Client: The target is a methyltransferase domain-containing protein from an unclassified Mesorhizobium, possibly just one domain of it.

Its sequence: MADKTPERLEWAAATLAPGPADHILEVGCGHGVLLSLLAERLTTGTITAIDRSDKMVAAARARNAGHIASGKIAIRQAELASADFSGKTFDRILAVNVNVFWLKPARELAALRRLIDAEGKLFLFFEPPSPAQAEPIAEKLAANLEANGFRVAHKTFIVLGSAQGVCIVANPA

My starting 75-residue minibinder: MSELVFRQRTEYFPPGKPARSFWFYVYRDENGKEAYLTEVDEDNGELALEERDVTDMSFEELVSLMLREAERLIR

A model of the two together, with the target as the first chain:
């Protein structure tokens, strides 16, 4: 029986707002639920996804097998800082609940700076553990981006029922 | 008997312009859904800008509406 998608993932897909021909990178794709949602918005566009956990990659591949077979989605086990993308760049790059970005992300952001298209956008989504942590986490994300080759365009805070979300959107500086 | 469906705050940092912050609220009752857009100003508080009937809009459409309206205002 198909159940409804978590509202926080629907919010992320709507906020990302990819065009039908966009090339998307998801860092830390987990079980691949968001990949499925994003694939629905694409015609000629593609999604590349990585996760460092082989268990997550296996689950994400199983969930998205049809899109992988068609070439719309490619999923790899990889660490961002050392992964090779063969010179490809992306129109939209996103990460959901990937803690390194608000902690010590210099290597990761340097990698993303090389991967983002000149007119591309980086979206960092985070679900804070409590309302009080939303602003401090957003501040750290923004400061880390500004220090590492990105310019913050906007910060968004949403309350969805009992859940909360933060999104920081940045352009290459 | 209105129920808050969701609310969203966005701070925009347009190049060469002051930062601006907006709240977007969606409420629902037995008659439908209404969205409210306000702007936050540290000196003047929260200023009501727009109210709109959004009864027939999906969640995705509401997020898209907020993004478009905020972009229009910060241009």
């Amino acid at each position: 029986m198909a159940d409804k998608t978590p509202e926080r993932l629907e919010w992320a897909a709507a906020t990302l707002a990819p065009g039908p021909a966009d090339h998307i990178l998801e860092v830390g794709c987990g079980h691949g639920v968001l990949l499925s949602l994003l694939a629905e918005r694409l015609t000629t566009g593609t999604i590349t996804a990585i996760d460092r956990s082989d268990k997550m990659v296996a689950a994400a591949r199983a969930r998205n097998a049809g899109h992988i077979a068609s070439g719309k989605i490619a999923i790899r086990q990889a660490e961002l800082a050392s992964a090779d993308f063969s010179g490809k760049t992306f129109d939209r790059i996103l990460a959901v609940n990937v803690n390194v970005f608000w902690l010590k992300p210099a290597r990761e952001l340097a990698a993303l700076r090389r991967l983002i298209d000149a007119e591309g956008k980086l979206f960092l989504f985070f679900e804070p553990p409590s309302p009080a942590q939303a602003e401090p986490i957003a501040e750290k994300l923004a400061a880390n981006l500004e220090a590492n080759g990105f310019r913050v365009a906007h910060k968004t805070f949403i309350v969805l029922g009992s859940a909360q979300g933060v999104c920081i959107v940045a352009n290459p500086a | 008997m209105s129920e808050l469906v969701f609310r969203q705050r966005t701070e925009y940092f347009p190049p060469g312009k002051p930062a601006r912050s907006f709240w977007f609220y969606v409420y629902r009752d037995e008659n439908g859904k209404e969205a409210y857009l306000t702007e936050v100003d540290e000196d003047n508080g929260e200023l009501a800008l727009e109210e709109r009937d959004v009864t027939d809009m999906s969640f995705e459409e509401l997020v898209s509406l907020m993004l478009r309206e905020a972009e229009r205002l910060i241009r």

What is the site like?

Consultant: It spans the target's strand from Val152 to Leu160 and a helical surface including Glu10, Trp11 and Ala14. The binder's first strand pairs with that strand through backbone hydrogen bonds, while its helix lies against the helical surface. All structures and binding effects here are computed, not measured. Each round mutates the baseline, the best design so far.

Client: Round 1 is Phe13Val and Phe59Leu. Loop residue Phe13 covers the target's Val152 through Lys155; helix residue Phe59 rests on its Glu10, Trp11 and Leu160.

Consultant: The pair is predicted to impair binding. Val13 keeps only target Ala153, backbone hydrogen bond included, and Leu59 trades target Glu10 for Glu7. Smaller side chains probably bury less surface, though either mutation could be responsible.

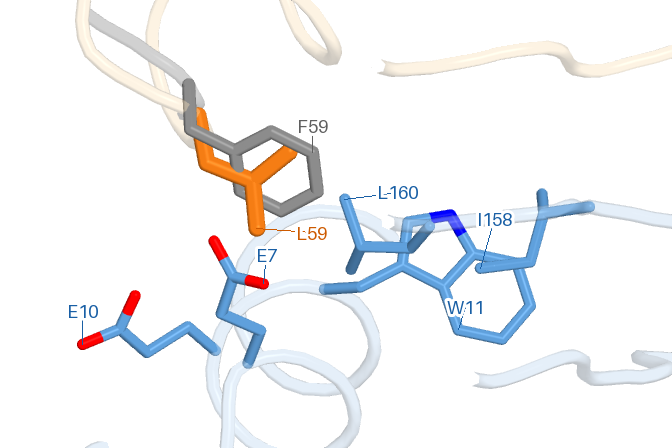
Phe59Leu beside target Glu10, Trp11 and Leu160, with the old side chain gray, the new one orange and target residues blue. Only one of the repeated predictions is pictured each time, with dashes for its possible hydrogen bonds; the text counts only contacts that most of the models share.

Client: Round 2 combines Asp29Thr, in a loop with no steady target contact, and Leu67Tyr, where the helix grazes target Ala14 and Thr15.

Consultant: Predicted affinity rises, and both enter the baseline. Tyr67 packs against target Thr15 and His154 and hydrogen-bonds to Thr156, while Thr29 stays clear. A long ring with a hydroxyl plausibly suits this polar patch, although its effect is not isolated.

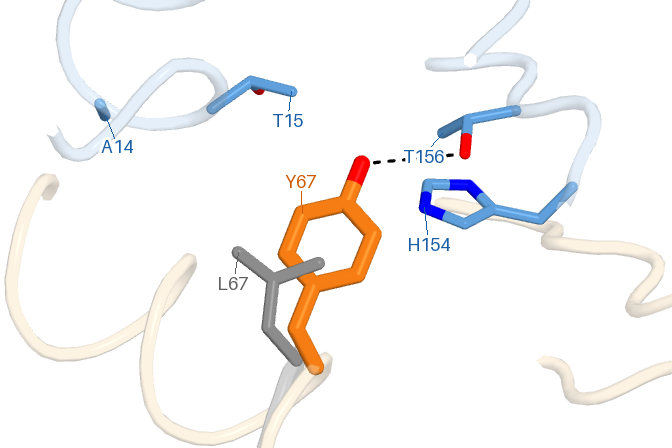
Leu67Tyr with target Ala14, Thr15, His154 and Thr156.

Client: Round 3 has Gln8Met, Ser21Thr and Val40Ile, all in strands. Only Gln8 touches the target, hydrogen-bonding to Trp11 and lying against Thr156 and Ile158.

Consultant: These are predicted to improve binding, so all three carry forward. Met8 gives up the hydrogen bond but keeps both packing partners; a flexible, nonpolar chain may fit better beside target Ile158. Thr21 and Ile40 make no steady contact but could help the binder's sheet.

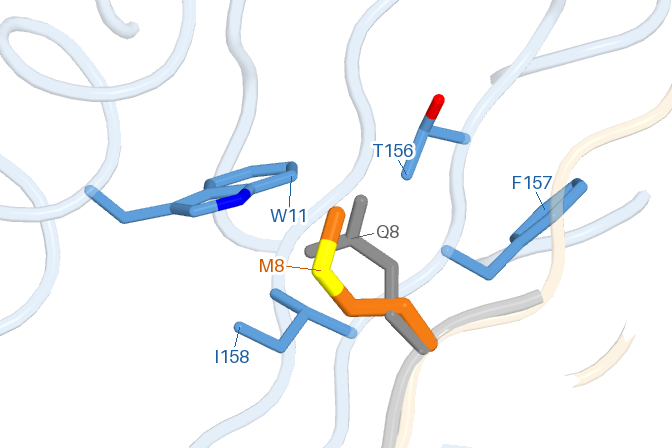
Gln8Met with target Trp11, Thr156, Phe157 and Ile158.

Client: What about Phe59Trp and Glu71Tyr in round 4? Phe59 now also touches target Ile158, and helix residue Glu71 brushes target His154.

Consultant: Predicted affinity falls sharply. Trp59 keeps the old partners and adds target Glu7, Tyr71 has no steady contact, and binder Glu60 leaves target Ala14. The larger ring may displace the helix despite touching more.

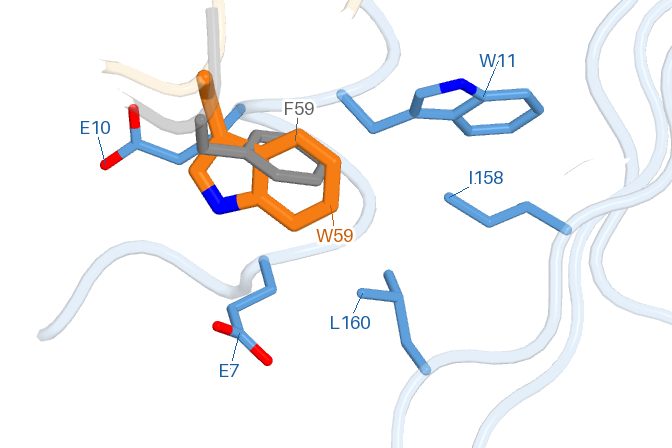
Phe59Trp with target Glu7, Glu10, Trp11, Ile158 and Leu160.

Client: Round 5 changes the helix with Phe59Ile, Val63Met and Tyr67Thr. Phe59 sits by target Trp11, Val63 on Ala14, and Tyr67 against Thr15, His154 and Thr156.

Consultant: The set is predicted to impair binding severely. Ile59 only skims the surface and Thr67 loses steady contact. Met63 adds target Trp11 and Thr15, which apparently cannot make up for two missing rings.

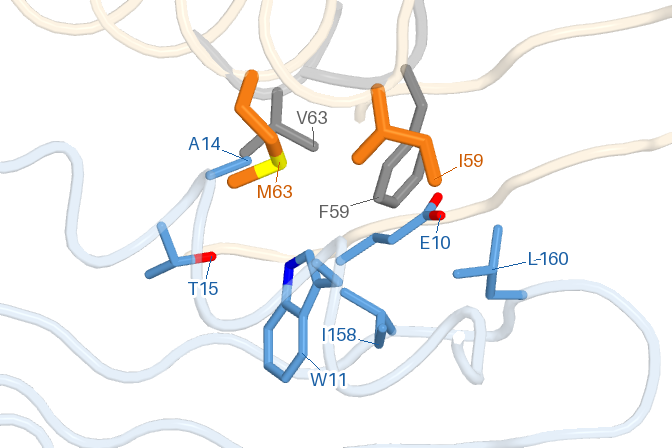
Phe59Ile and Val63Met with target Glu10, Trp11, Ala14, Thr15 and Leu160.

Client: Round 6 is Val5Ala and Glu60Gln. Strand residue Val5 grazes target Leu160 and Gly161; helix residue Glu60 touches target Ala14 and forms a salt bridge with Arg41.

Consultant: Predicted affinity is about unchanged, so the baseline stays. Ala5 still grazes target Gly161, and Gln60 keeps Ala14 without the salt bridge. That charge pair may be worth little, as is common when water can compete.

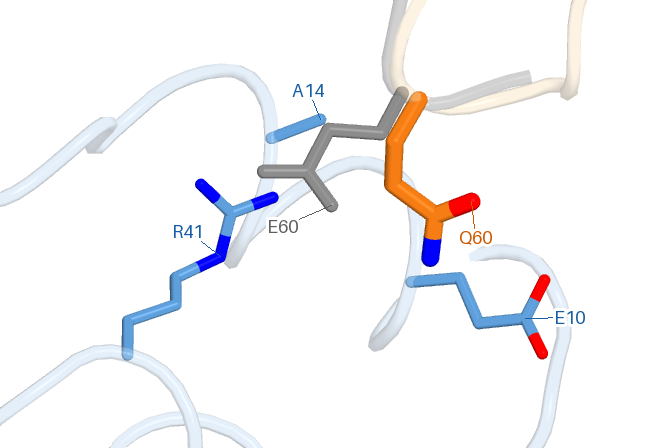
Glu60Gln with target Glu10, Ala14 and Arg41.

Client: And round 7, Phe6Ser with Val63Leu? Strand residue Phe6 covers target Ile158 and Leu160, and Val63 meets target Ala14.

Consultant: Together they are predicted to impair binding. Ser6 merely brushes target Val159. Leu63 adds target Trp11 and Ile158, but binder Phe59 loses Trp11 and binder Thr10 loses its hydrogen bond to target Thr156. Lost hydrophobic cover and crowding are both plausible causes.

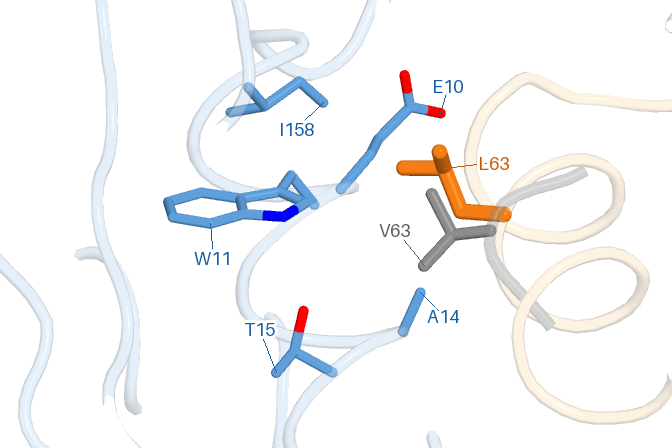
Val63Leu with target Glu10, Trp11, Ala14, Thr15 and Ile158.

Client: Round 8 brings Val5Glu, Glu11Ser and Phe59Arg. Val5 is peripheral, strand residue Glu11 pairs its backbone with target Lys155 near the like-charged Glu135, and Phe59 contacts the patch around target Trp11.

Consultant: Predicted affinity falls. Glu5 remains peripheral, and Ser11 removes the like charge and packs against target Lys155. Arg59 forms a salt bridge with target Glu7 but keeps only Leu160 of its old partners, likely a poor exchange for aromatic packing.

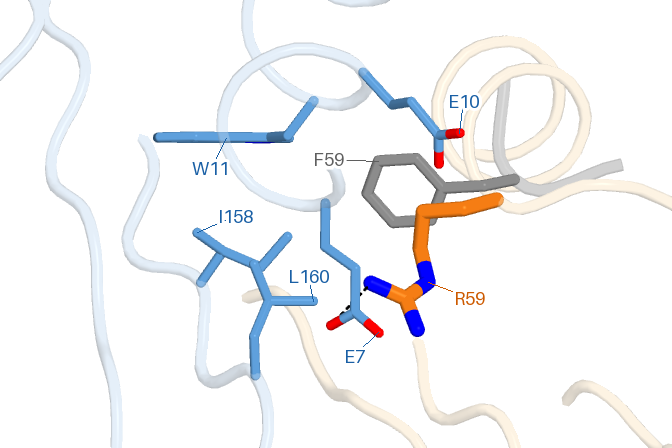
Phe59Arg with target Glu7, Glu10, Trp11, Ile158 and Leu160.

Client: Round 9 runs along the first strand: Met8Val, Arg9Ser and Thr10Leu. Met8 touches target Thr156 and Ile158, Arg9 lies on Phe157 and forms a salt bridge with Glu135, and Thr10 touches His154 and hydrogen-bonds to Thr156.

Consultant: This combination is predicted to impair binding. On the target, Val8 retains only Ile158, Ser9 only a backbone bond to Phe157, and Leu10 only packing against Thr156. Strand pairing alone seems insufficient without the side-chain interactions.

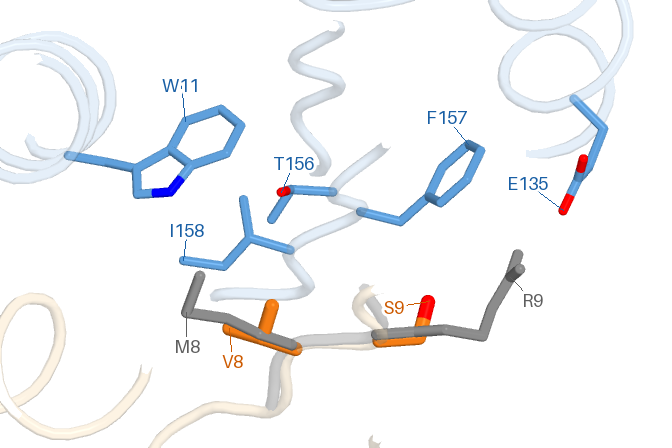
Arg9Ser and Met8Val with target Glu135, Thr156, Phe157 and Ile158.

Client: Round 10 pairs Glu11Val, near target Lys155 and Glu135, with Phe59Tyr, on the Trp11 patch.

Consultant: Predicted affinity falls steeply. Val11 sheds the like charge and packs against target Lys155, while Tyr59 loses target Ile158. A hydroxyl may be awkward in that nonpolar spot, but these modest contact changes hardly explain so large a drop.

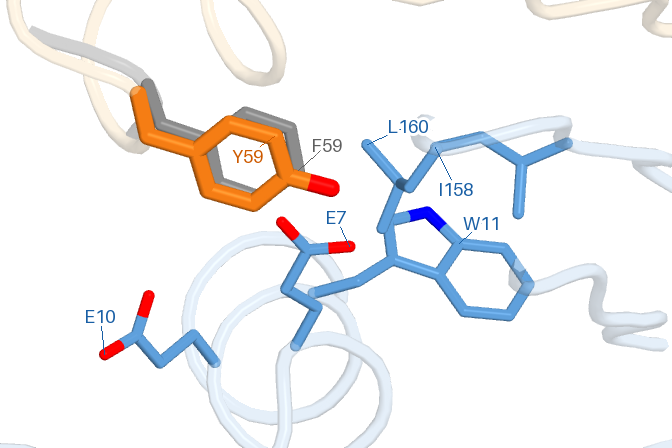
Phe59Tyr with target Glu10, Trp11, Ile158 and Leu160.

Client: How do Arg7Lys and Tyr12Leu fare in round 11? In the first strand, Arg7 packs and pairs its backbone with target Val159, and Tyr12 touches target His154.

Consultant: Predicted binding holds about level, and neither is adopted. Lys7 and Leu12 preserve those contacts, suggesting that neither the guanidinium group nor the ring is essential.

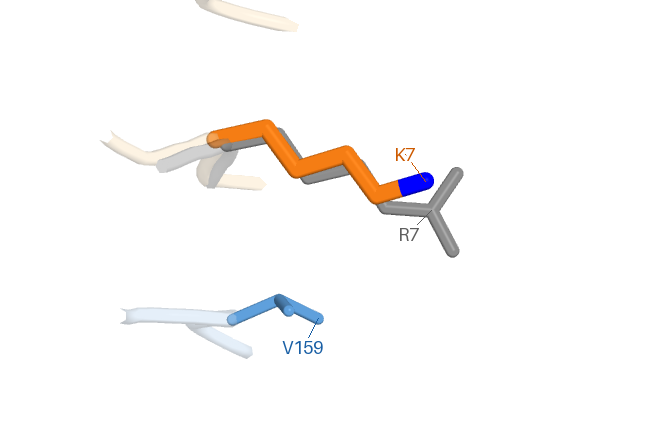
Arg7Lys with target Val159.

Client: Round 12 is Met8Tyr, against target Thr156 and Ile158, and Pro15Tyr, in a loop grazing target Arg151.

Consultant: They are predicted to impair binding heavily. Tyr8 adds target Trp11 and Tyr15 packs against Arg151, yet binder Phe6 and Phe59 both lose target Ile158. The ring at position 8 may crowd its neighbors out, and losing proline may loosen the loop.

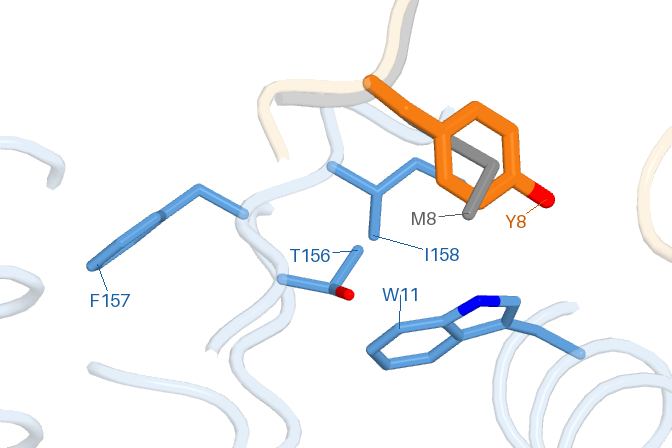
Met8Tyr with target Trp11, Thr156, Phe157 and Ile158.

Client: Round 13 combines Arg9Ala and Tyr67Leu. Arg9 engages target Glu135 and Phe157; Tyr67 engages target Thr15, His154 and Thr156.

Consultant: Predicted affinity falls a long way. Ala9 keeps just its backbone bond, and Leu67 reaches only target Thr15. Both lose a polar interaction along with packing, so both probably contribute.

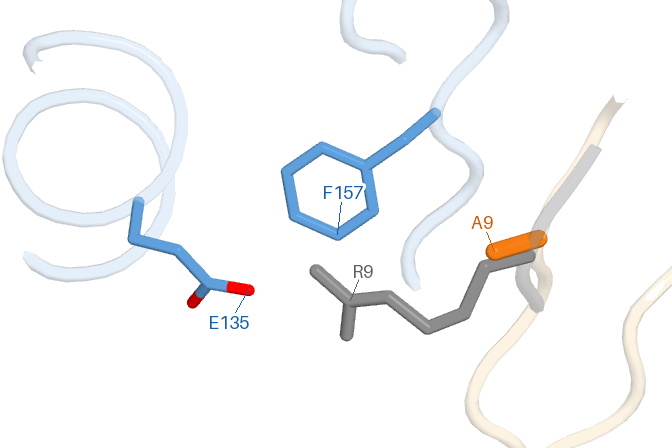
Arg9Ala with target Glu135 and Phe157.

Client: In round 14, Arg9Leu replaces that same partner of target Glu135 and Phe157, and Tyr12Pro changes the residue on target His154.

Consultant: Here predicted affinity falls sharply. Leu9 still packs against target Phe157 but cannot form the salt bridge, hinting that the charge matters. Pro12 still touches target His154, though proline distorts strands and could account for much of the loss.

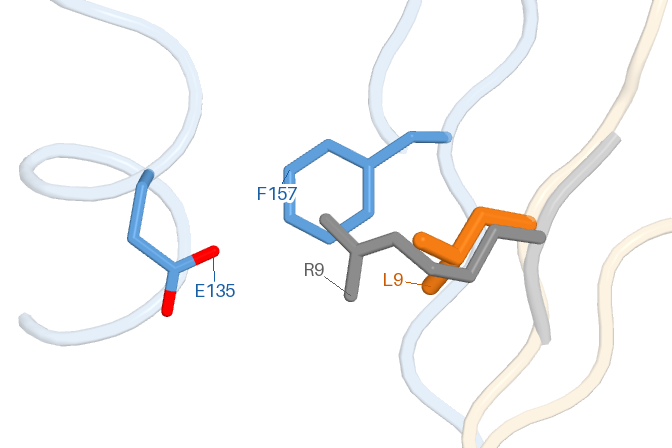
Arg9Leu with target Glu135 and Phe157.

Client: Round 15 has Glu42Lys, in a loop without steady target contact, and Glu60Ala, beside target Ala14 and Arg41.

Consultant: Predicted affinity scarcely moves, and the baseline stands. Lys42 stays clear, and Ala60 only grazes the old partners. As with Glu60Gln, the salt bridge to target Arg41 looks dispensable.

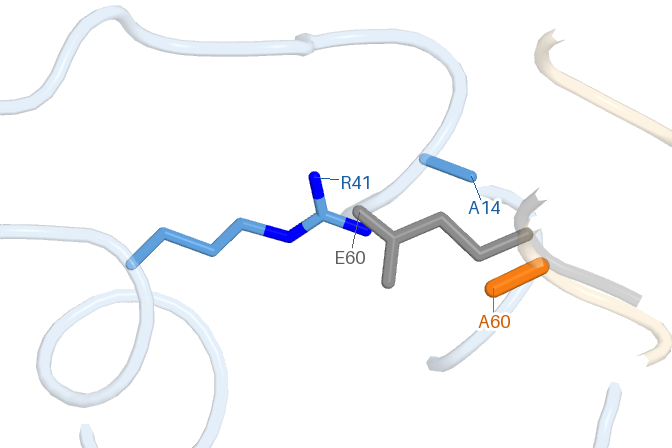
Glu60Ala with target Ala14 and Arg41.

Client: Round 16 is Met8His, Arg9Val and Glu71Gln. Met8 lies on target Thr156 and Ile158, Arg9 meets Glu135 and Phe157, and Glu71 brushes His154.

Consultant: The trio is predicted to impair binding greatly. His8 adds packing and a hydrogen bond to target Trp11, but Val9 keeps only its backbone bond, Gln71 has no steady contact, and binder Tyr67 loses target His154. The missing arginine is again a likely cause.

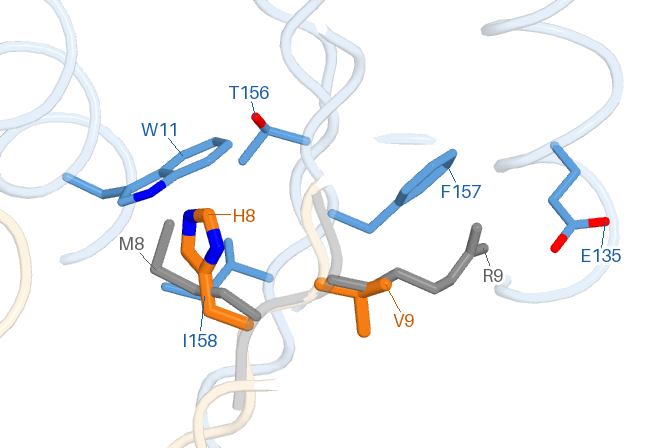
Met8His and Arg9Val with target Trp11, Glu135, Thr156, Phe157 and Ile158.

Client: Round 17 puts Phe59Tyr, on the target's Trp11 patch, with Glu71Leu, at the edge of its His154.

Consultant: Predicted affinity falls by a wide margin. Tyr59 loses target Glu10 and Ile158, and Leu71 has no steady contact. Two large drops with different companion mutations cast suspicion on the tyrosine's hydroxyl.

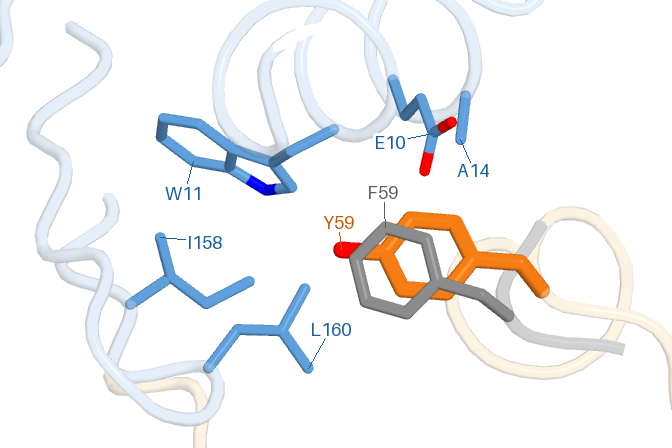
Phe59Tyr with target Glu10, Trp11, Ala14, Ile158 and Leu160.

Client: Round 18 is Glu11Ile and Trp23Leu. Glu11 pairs with target Lys155 near Glu135; Trp23, in the second strand, has no steady target contact.

Consultant: The pair is predicted to improve binding and joins the baseline. Ile11 keeps the backbone bond, removes the like charge and packs against target Phe157, while Leu23 stays clear. Relieved repulsion and added packing may explain the gain. Ser11 and Val11 also remove the charge, but their accompanying Phe59 mutations could mask any benefit.

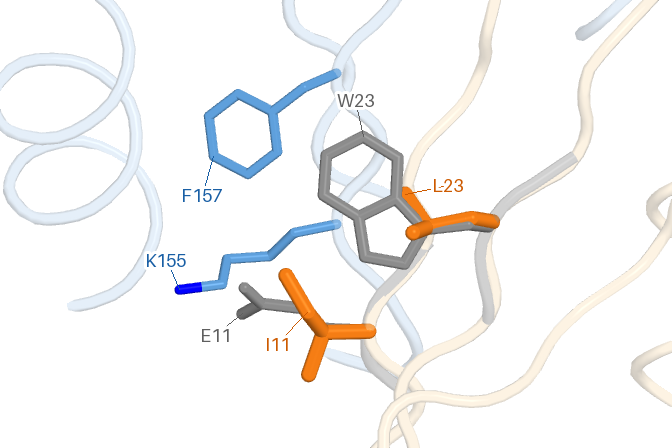
Glu11Ile and Trp23Leu with target Lys155 and Phe157.

Client: Which design is best overall?

Consultant: That one, with predicted binding far better than the start and a confidently modelled interface. It carries Gln8Met, Glu11Ile, Ser21Thr, Trp23Leu, Asp29Thr, Val40Ile and Leu67Tyr.

Its sequence: MSELVFRMRTIYFPPGKPARTFLFYVYRTENGKEAYLTEIDEDNGELALEERDVTDMSFEELVSLMYREAERLIR

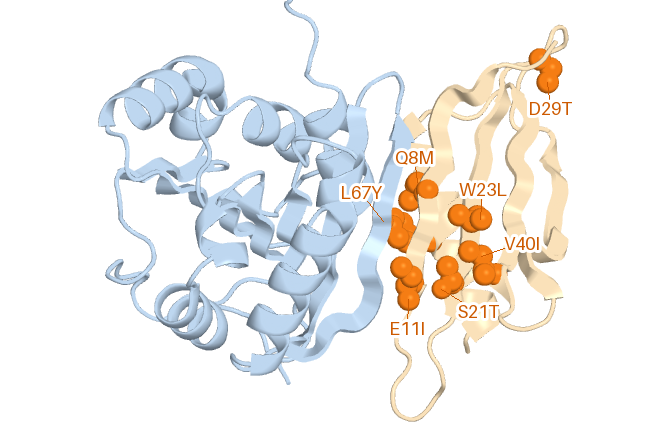
The final complex, with the target pale blue, the binder pale orange and side chains that differ from the start as orange spheres.

Client: So what does this target want from a binder?

Consultant: The predictions favor a strand paired with the target's Ala153 to Val159, though mutations are always grouped, so individual preferences are inferred. Along that strand, they favor Phe6 and flexible Met8 over target Ile158, Arg9 for target Glu135 and Phe157, Thr10 for target Thr156, nonpolar Ile11, and Phe13 in the following loop.

On the helix, they favor Phe59 against target Trp11 and Leu160, compact Val63 on target Ala14, and Tyr67 reaching target His154 and Thr156. Binder positions 5, 7, 12 and 60 appear more tolerant.

They disfavor replacing Phe59, even with another aromatic, losing Arg9 or Tyr67, rings at position 8, proline within the strand, and an acidic side chain near target Glu135.